Researcher: The target is a GYD domain-containing protein from Archaea.

Target sequence: MLFVSQLRVMPGQLDEATRLFKRPRLPNNVMVHEFFALFGKPDAIVIFEAPDASTAADFVTQFSHVAETITSLALPIEELKWTSPA

Starting binder: HLSKEERKKKLEEYKKELKSILERIFEGEDEEVVERYVFGVLNEDDEEKVLAAFIFAYERALNLVRRTGDEEKKKLLREYKKVLDELIKFVKSQ

Co-folded model of the target and the binder:
């Protein structure tokens, strides 16, 4: 399953967040595809794979003490169907 | 062991309950979050995708509660988490 997390660093946490973003813990079978620091908001984004929803949550929650996170299940754009739900 | 049809029915019950609590949490706020999760899970039968949607709706609700300090929404968030933990157990079961 593919996910995108937006990370907004909490006030006063920039140094700790920077260290953590550079060396995150990876639960088993989590693969980080891209991890970008942004010159704006959100402060960073991470694109990752996880085998299930609980493992994705475990990965993202490690950032909870330094950042507010907004995580979304993602599809490759080729798999997207822009139709109303049936 | 539940049949495929019984699992689908149970999944729909979880969707309905979690959606109801989420609507109360986001009442008077950015309702787009609720609408996206309603559309995203209405026709979804993949239990892991449904679980992911409601786990990360919890993440958004937690952000809202932290920003506002709203005690009523904090109680609703605790109620949501109880049902979410049941859904986690359900999806992990055989």
């Amino acid at each position: 399953m593919l996910f995108v997390s937006q990370l907004r660093v909490m006030p006063g946490q920039l140094d700790e967040a920077t260290r953590l973003f550079k060396r995150p813990r990876l639960p088993n079978n989590v693969m980080v595809h891209e991890f970008f620091a942004l010159f704006g908001k959100p402060d960073a984004i991470v694109i990752f794979e996880a085998p299930d929803a609980s493992t994705a949550a475990d990965f993202v929650t490690q950032f909870s003490h330094v950042a507010e996170t907004i995580t979304s299940l993602a599809l490759p754009i080729e798999e997207l169907k822009w139709t109303s739900p049936a | 062991h539940l049949s495929k049809e019984e699992r689908k029915k149970k999944l729909e019950e979880y969707k309905k309950e979690l959606k109801s609590i989420l609507e109360r949490i986001f009442e008077g706020e950015d309702e787009e979050v609720v609408e996206r999760y309603v559309f995203g899970v209405l026709n979804e039968d993949d239990e892991e995708k449904v679980l992911a949607a409601f786990i990360f709706a919890y993440e958004r609700a937690l952000n809202l509660v932290r920003r506002t300090g709203d005690e009523e929404k904090k109680k609703l968030l605790r109620e949501y988490k109880k049902v979410l933990d049941e859904l986690i157990k359900f999806v992990k079961s055989q």

Modeller: All structures and effects on binding here are computational judgments from a structure prediction model, not measurements.

Researcher: The binder's I55, on helix 3, rests against target A53. What does I55->F do?

Modeller: The design is much less likely to bind, by the model. The phenylalanine meets target A57 instead, so the larger ring may sit awkwardly in this setting.

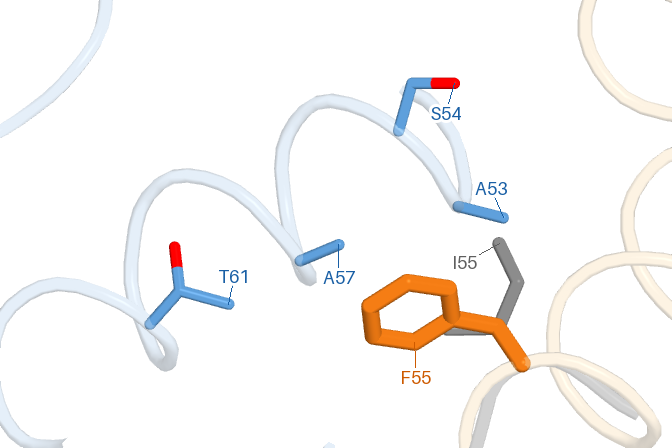
I55->F near target A53 and A57, with the old side chain gray, the new one orange and target residues blue. Only one of the repeated predictions is pictured each time, with dashes for its possible hydrogen bonds; the discussion ignores those that don't recur across predictions.

Researcher: Next door, binder F56 touches target F3, A56, A57 and T71. What about F56->Q?

Modeller: It is expected to help, and this becomes the working design. Glutamine lies against target I70 and T71, hydrogen-bonding to the T71 backbone and to S72. Binder I55 gains target A57 and binder R66 bonds to the target's S64 backbone, while binder A52 loses target F3. A polar amide probably suits this strand's available hydrogen-bonding groups.

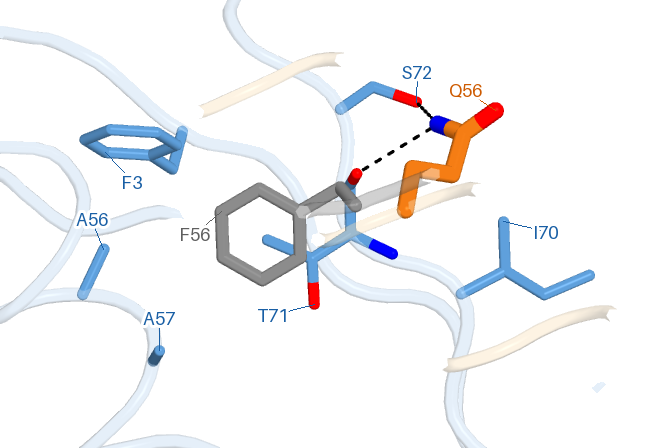
F56->Q with target F3, I70, T71 and S72.

Researcher: And A57->G/K73->R? Neither binder residue keeps contact with the target.

Modeller: Predicted binding is about the same, so the working design stays. Both positions remain off the interface.

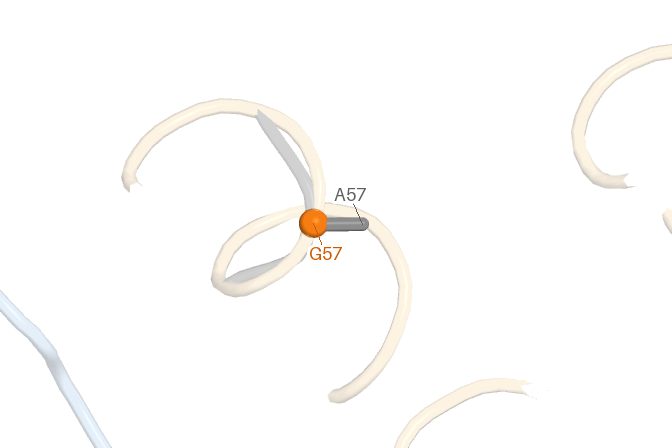
Binder A57->G, with no target residue close enough to draw.

Researcher: Take E48->A/E59->N/K92->E. Binder E48 touches target M1 and D52 and bonds to the A53 backbone. Binder E59 hydrogen-bonds to target T69 and T71, and binder K92 grazes target S54.

Modeller: This is expected to be a far weaker binder, and the model cannot place it reliably. Shortening both glutamates could remove their hydrogen bonds, though no mutation is isolated.

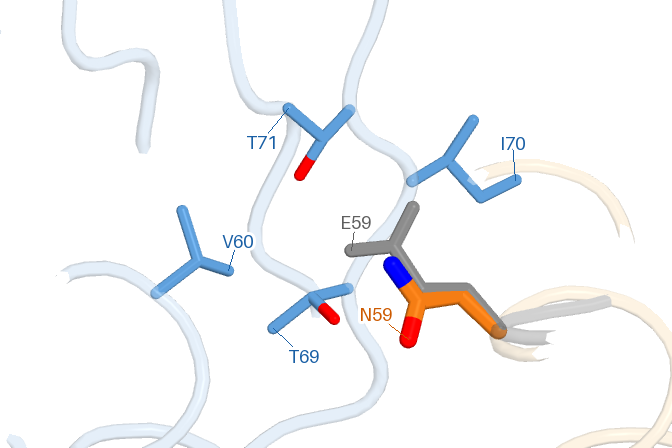
E59->N overlaid on the earlier design's pose, beside target T69, I70 and T71.

Researcher: On helix 4, binder I88 just brushes target S54. How does I88->Y fare?

Modeller: It is expected to hurt badly. No dependable placement emerges, perhaps because tyrosine is too large to fit beside the target helix.

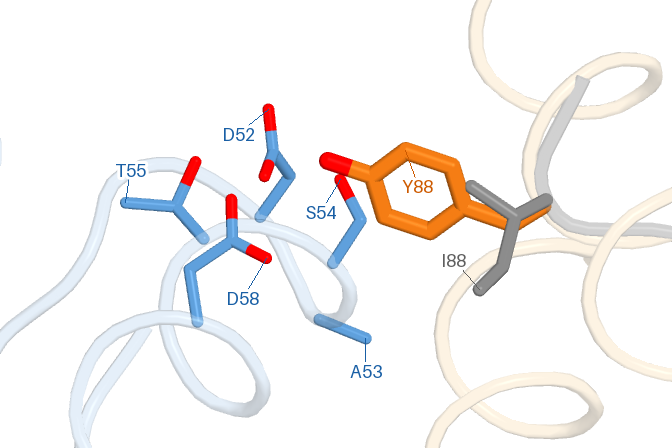
I88->Y overlaid on the earlier design's pose, near target D52, S54 and D58.

Researcher: What of L62->Y/R66->H/I88->F? Binder L62 and I88 skim target S64 and S54 respectively, and binder R66 bonds to that S64's backbone.

Modeller: By the model, binding is much less likely, and the arrangement is uncertain. Histidine may lack arginine's reach, or the new rings may crowd the interface.

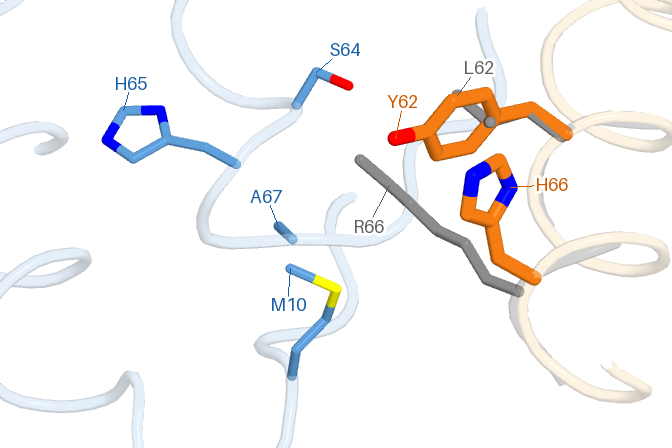
R66->H and L62->Y overlaid on the earlier design's pose, near target M10, S64 and H65.

Researcher: In L51->M/A52->I/Q56->L, the original leucine touches target A53, the alanine touches target L73, and the glutamine bonds to target T71 and S72. What happens?

Modeller: A much weaker binder is expected, with no clear docking position. Leucine cannot make glutamine's side-chain hydrogen bonds, although the other mutations may contribute.

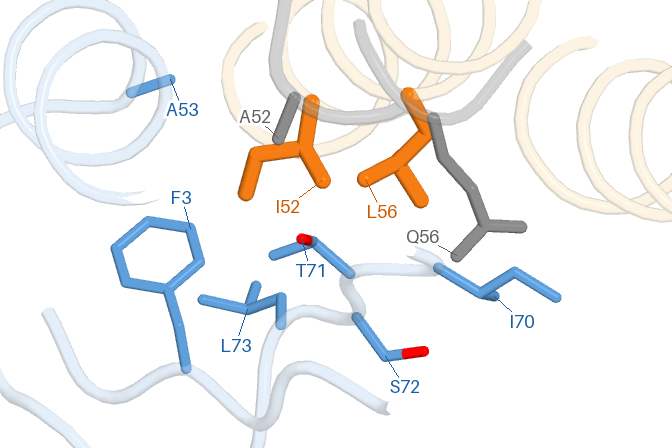
Q56->L and A52->I with target T71, S72 and L73.

Researcher: What about A52->Y alone, at that contact with target L73?

Modeller: That is expected to hurt greatly, and the binder has no reliable placement. The helix probably lies too close to the target here to accommodate a ring.

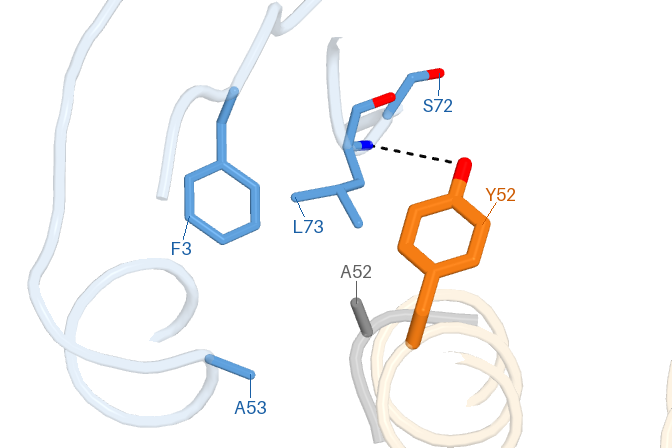
A52->Y with target F3, A53, S72 and L73.

Researcher: And A57->G by itself, where the binder has no lasting target contact?

Modeller: Little change is expected, and it is not kept. Glycine makes no steady contact either, and the modelled helix seems to tolerate it.

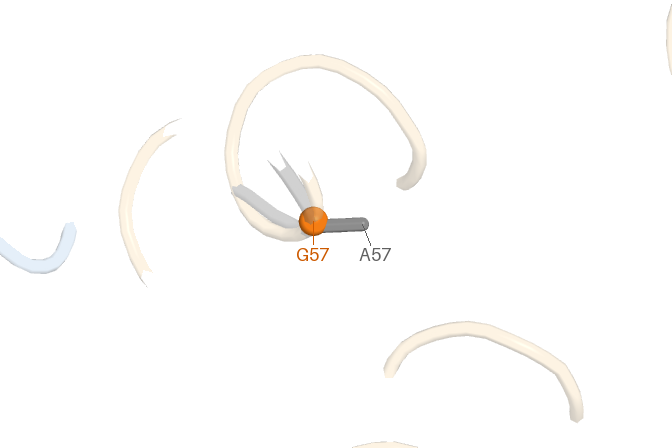
Binder A57->G, with no target residue within drawing range.

Researcher: Consider E48->A/R66->Y/R67->Q. Binder E48 and R66 bond to the target backbone at A53 and S64. Binder R67 forms a salt bridge with target E68, near the like-charged target R8.

Modeller: The model makes this far less likely to bind and leaves its position unresolved. Losing the hydrogen bonds and salt bridge may outweigh any relief from repulsion.

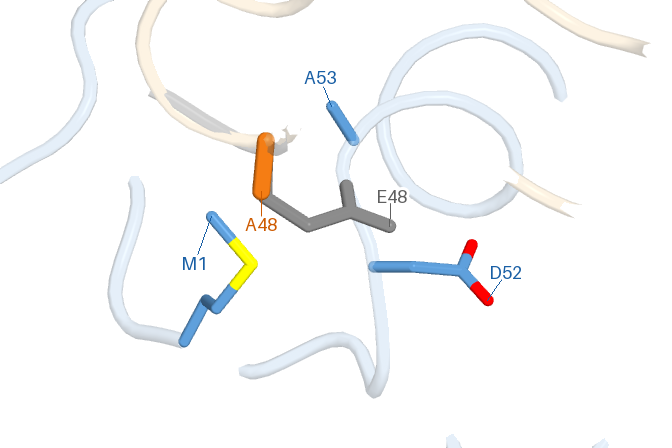
E48->A overlaid on the earlier design's pose, beside target M1, D52 and A53.

Researcher: How about E59->N/R60->V/L62->N? The glutamate bonds to target T69 and T71, the arginine leans on target I70, and the leucine grazes target S64.

Modeller: Together they are expected to hurt severely, leaving no trustworthy geometry. Asparagine may be too short to reach the threonines, but again it is not the only change.

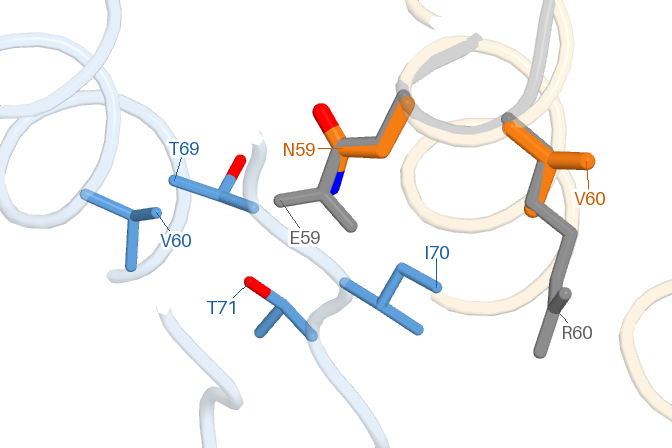
E59->N and R60->V overlaid on the earlier design's pose, with target T69, I70 and T71.

Researcher: What does R60->Y do on its own, at the contact with target I70?

Modeller: It is about as likely to bind, by the model, and is not carried forward. Tyrosine also lies against target I70, suggesting that this contact needs no positive charge.

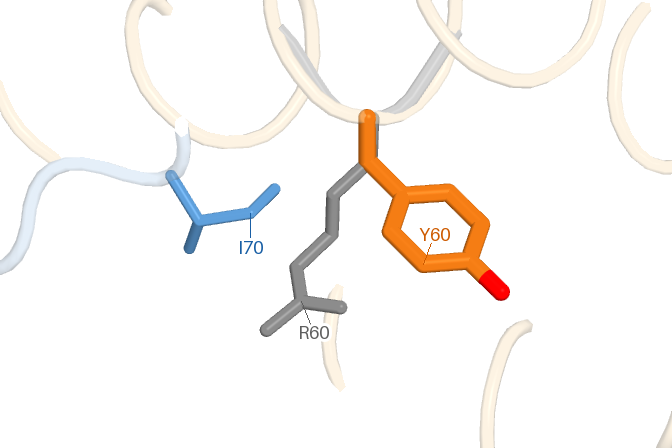
R60->Y beside target I70.

Researcher: And K49->G/A52->Y/E59->Q? Binder K49 and A52 touch target L73, while binder E59 bonds to the target threonines.

Modeller: This is expected to be a much weaker binder, with no settled placement. A52->Y alone has a similar effect and could be enough, so we learn little about the other mutations.

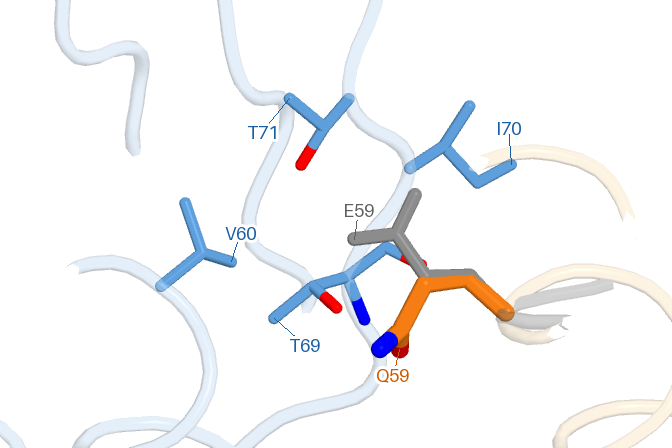
E59->Q overlaid on the earlier design's pose, near target T69, I70 and T71.

Researcher: K49->R/Q56->W/R66->Y alters the binder's contact with target L73 and its hydrogen bonds to target T71, S72 and S64. What is predicted?

Modeller: Binding becomes far less likely, by the model, and the new contacts are uncertain. Bulky aromatics may fail to reproduce the hydrogen bonds of glutamine and arginine.

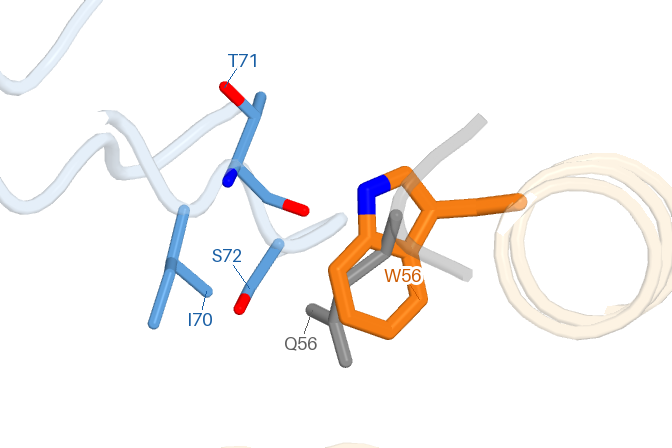
Q56->W with target I70, T71 and S72.

Researcher: What about Q56->F/R60->E/E72->K? Binder Q56 bonds to the target strand, binder R60 touches target I70, and binder E72 has no regular target partner.

Modeller: The combination is expected to hurt substantially. Phenylalanine contacts target F3, A56, A57, V60 and T71, and the new glutamate still touches target I70. Binder Y37 and E59 gain bonds to the target backbone at T71 and I70 respectively. Losing glutamine's bonds may outweigh these gains, though the charge reversals could also matter.

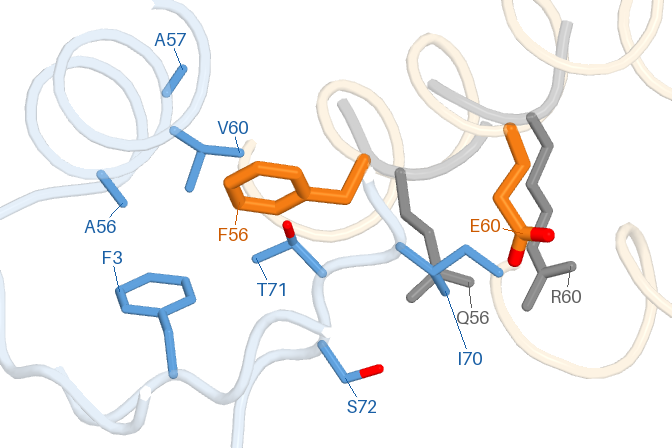
Q56->F and R60->E with target F3, V60, I70, T71 and S72.

Researcher: In L42->E/I55->F/R78->K, only binder I55 starts with steady contacts, to target A53 and A57. How does it do?

Modeller: A stronger binder is expected, and all three mutations enter the working design. F55 rests against target A57 and T71, while the other two stay off the interface. I55->F is predicted to hurt beside binder F56, so Q56 may leave the ring more room. The accompanying mutations could also be responsible.

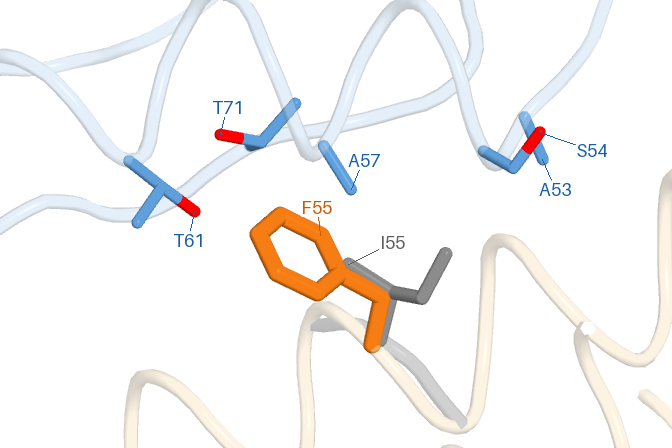
I55->F with target A53, A57, T61 and T71.

Researcher: What follows from R60->Y/L84->Y? Binder R60 touches target I70, and binder L84 has no persistent target contact.

Modeller: Expected binding hardly changes, so neither is kept. Y60 retains target I70 and binder Y84 stays off the interface. Binder F55 gains target V60, and binder E48 no longer holds its charge close to target D52, without evident benefit.

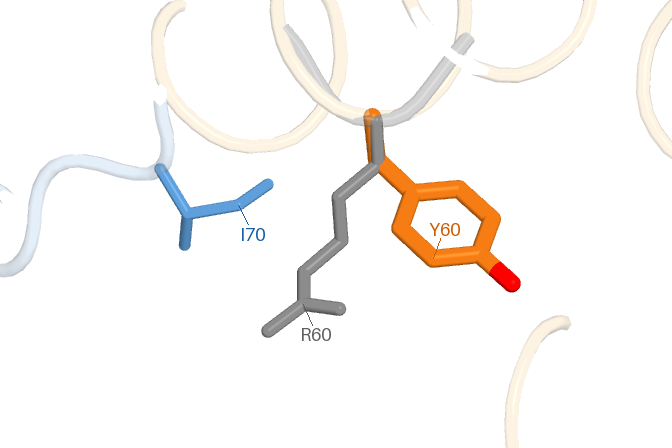
R60->Y next to target I70.

Researcher: And E27->K/K49->I/R60->Y? Binder E27 is in a loop off the interface, while the lysine and arginine touch target L73 and I70 respectively.

Modeller: It is much less likely to bind, by the model. Both contacts persist, and binder K92 gains a hydrogen bond to target S54, so contacts do not explain it. Since R60->Y is tolerated elsewhere, suspicion falls on the other two mutations.

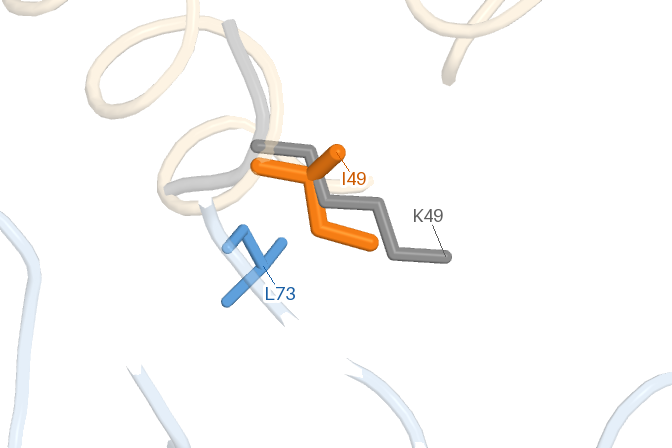
K49->I beside target L73.

Researcher: What about Y37->I/L84->Y, on binder helices 2 and 4? Neither residue steadily touches the target.

Modeller: The pair is expected to help and joins the working design. Both remain off the interface. Binder F55 gains target V60, binder K92 bonds to target S54, and the charge of binder E48 no longer sits near target D52. Each shift also appears in a design with no predicted gain, so the cause is unclear. An indirect effect on helix packing is possible.

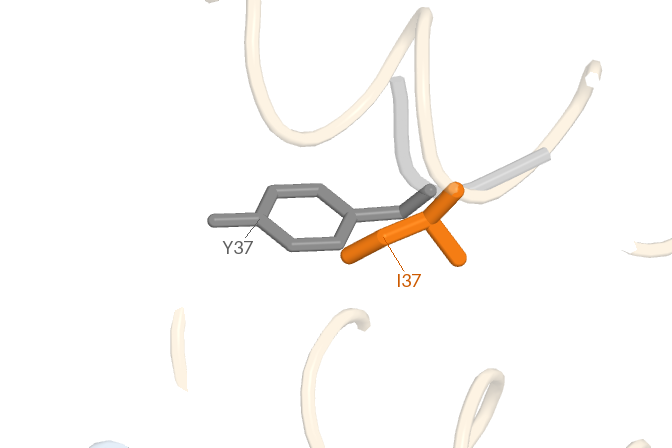
Binder Y37->I, with no target residue near enough to show.

Researcher: Which design comes out best overall?

Modeller: The one carrying Y37->I/L42->E/I55->F/F56->Q/R78->K/L84->Y. By the model, it is far more likely to bind than the starting design, and its interface is predicted with confidence.

Final binder: HLSKEERKKKLEEYKKELKSILERIFEGEDEEVVERIVFGVENEDDEEKVLAAFFQAYERALNLVRRTGDEEKKKLLKEYKKVYDELIKFVKSQ

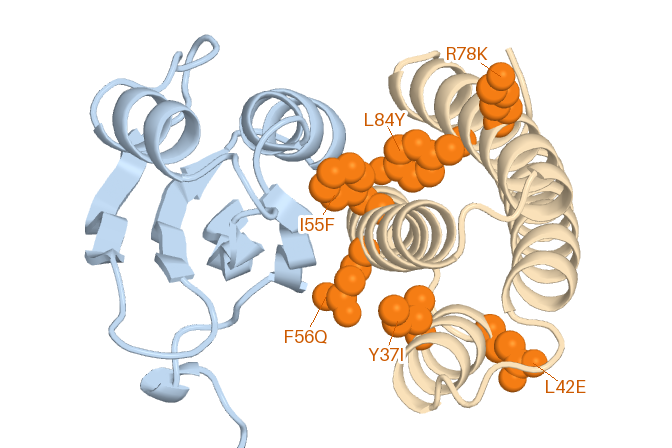
The whole final complex, with the target pale blue, the binder pale orange and side chains that differ from the start as orange spheres.

Researcher: What does this target want from a binder?

Modeller: The predictions favor a helix that offers polar side chains to the target strand from E68 to L73. The clearest case is glutamine at binder position 56, bonding to target T71 and S72. Binder E59 bonds to target T69 and T71, binder R67 pairs with target E68, and binder E48 and R66 reach the target backbone at A53 and S64. These four look worth keeping, though they are only mutated in combinations.

Packing surrounds those bonds. Binder L51 meets target A53, and binder K49 and a small A52 meet target L73. Binder position 60 accepts arginine or tyrosine against target I70. Phenylalanine at binder position 55 covers target A57, V60 and T71, but is favored only in designs that also carry binder Q56, E42 and K78. On helix 4, binder I88 and K92 meet target S54.

The predictions argue against tyrosine at binder positions 52 and 88, adjacent phenylalanines at 55 and 56, and trading the hydrogen bonds of Q56 for hydrophobic bulk.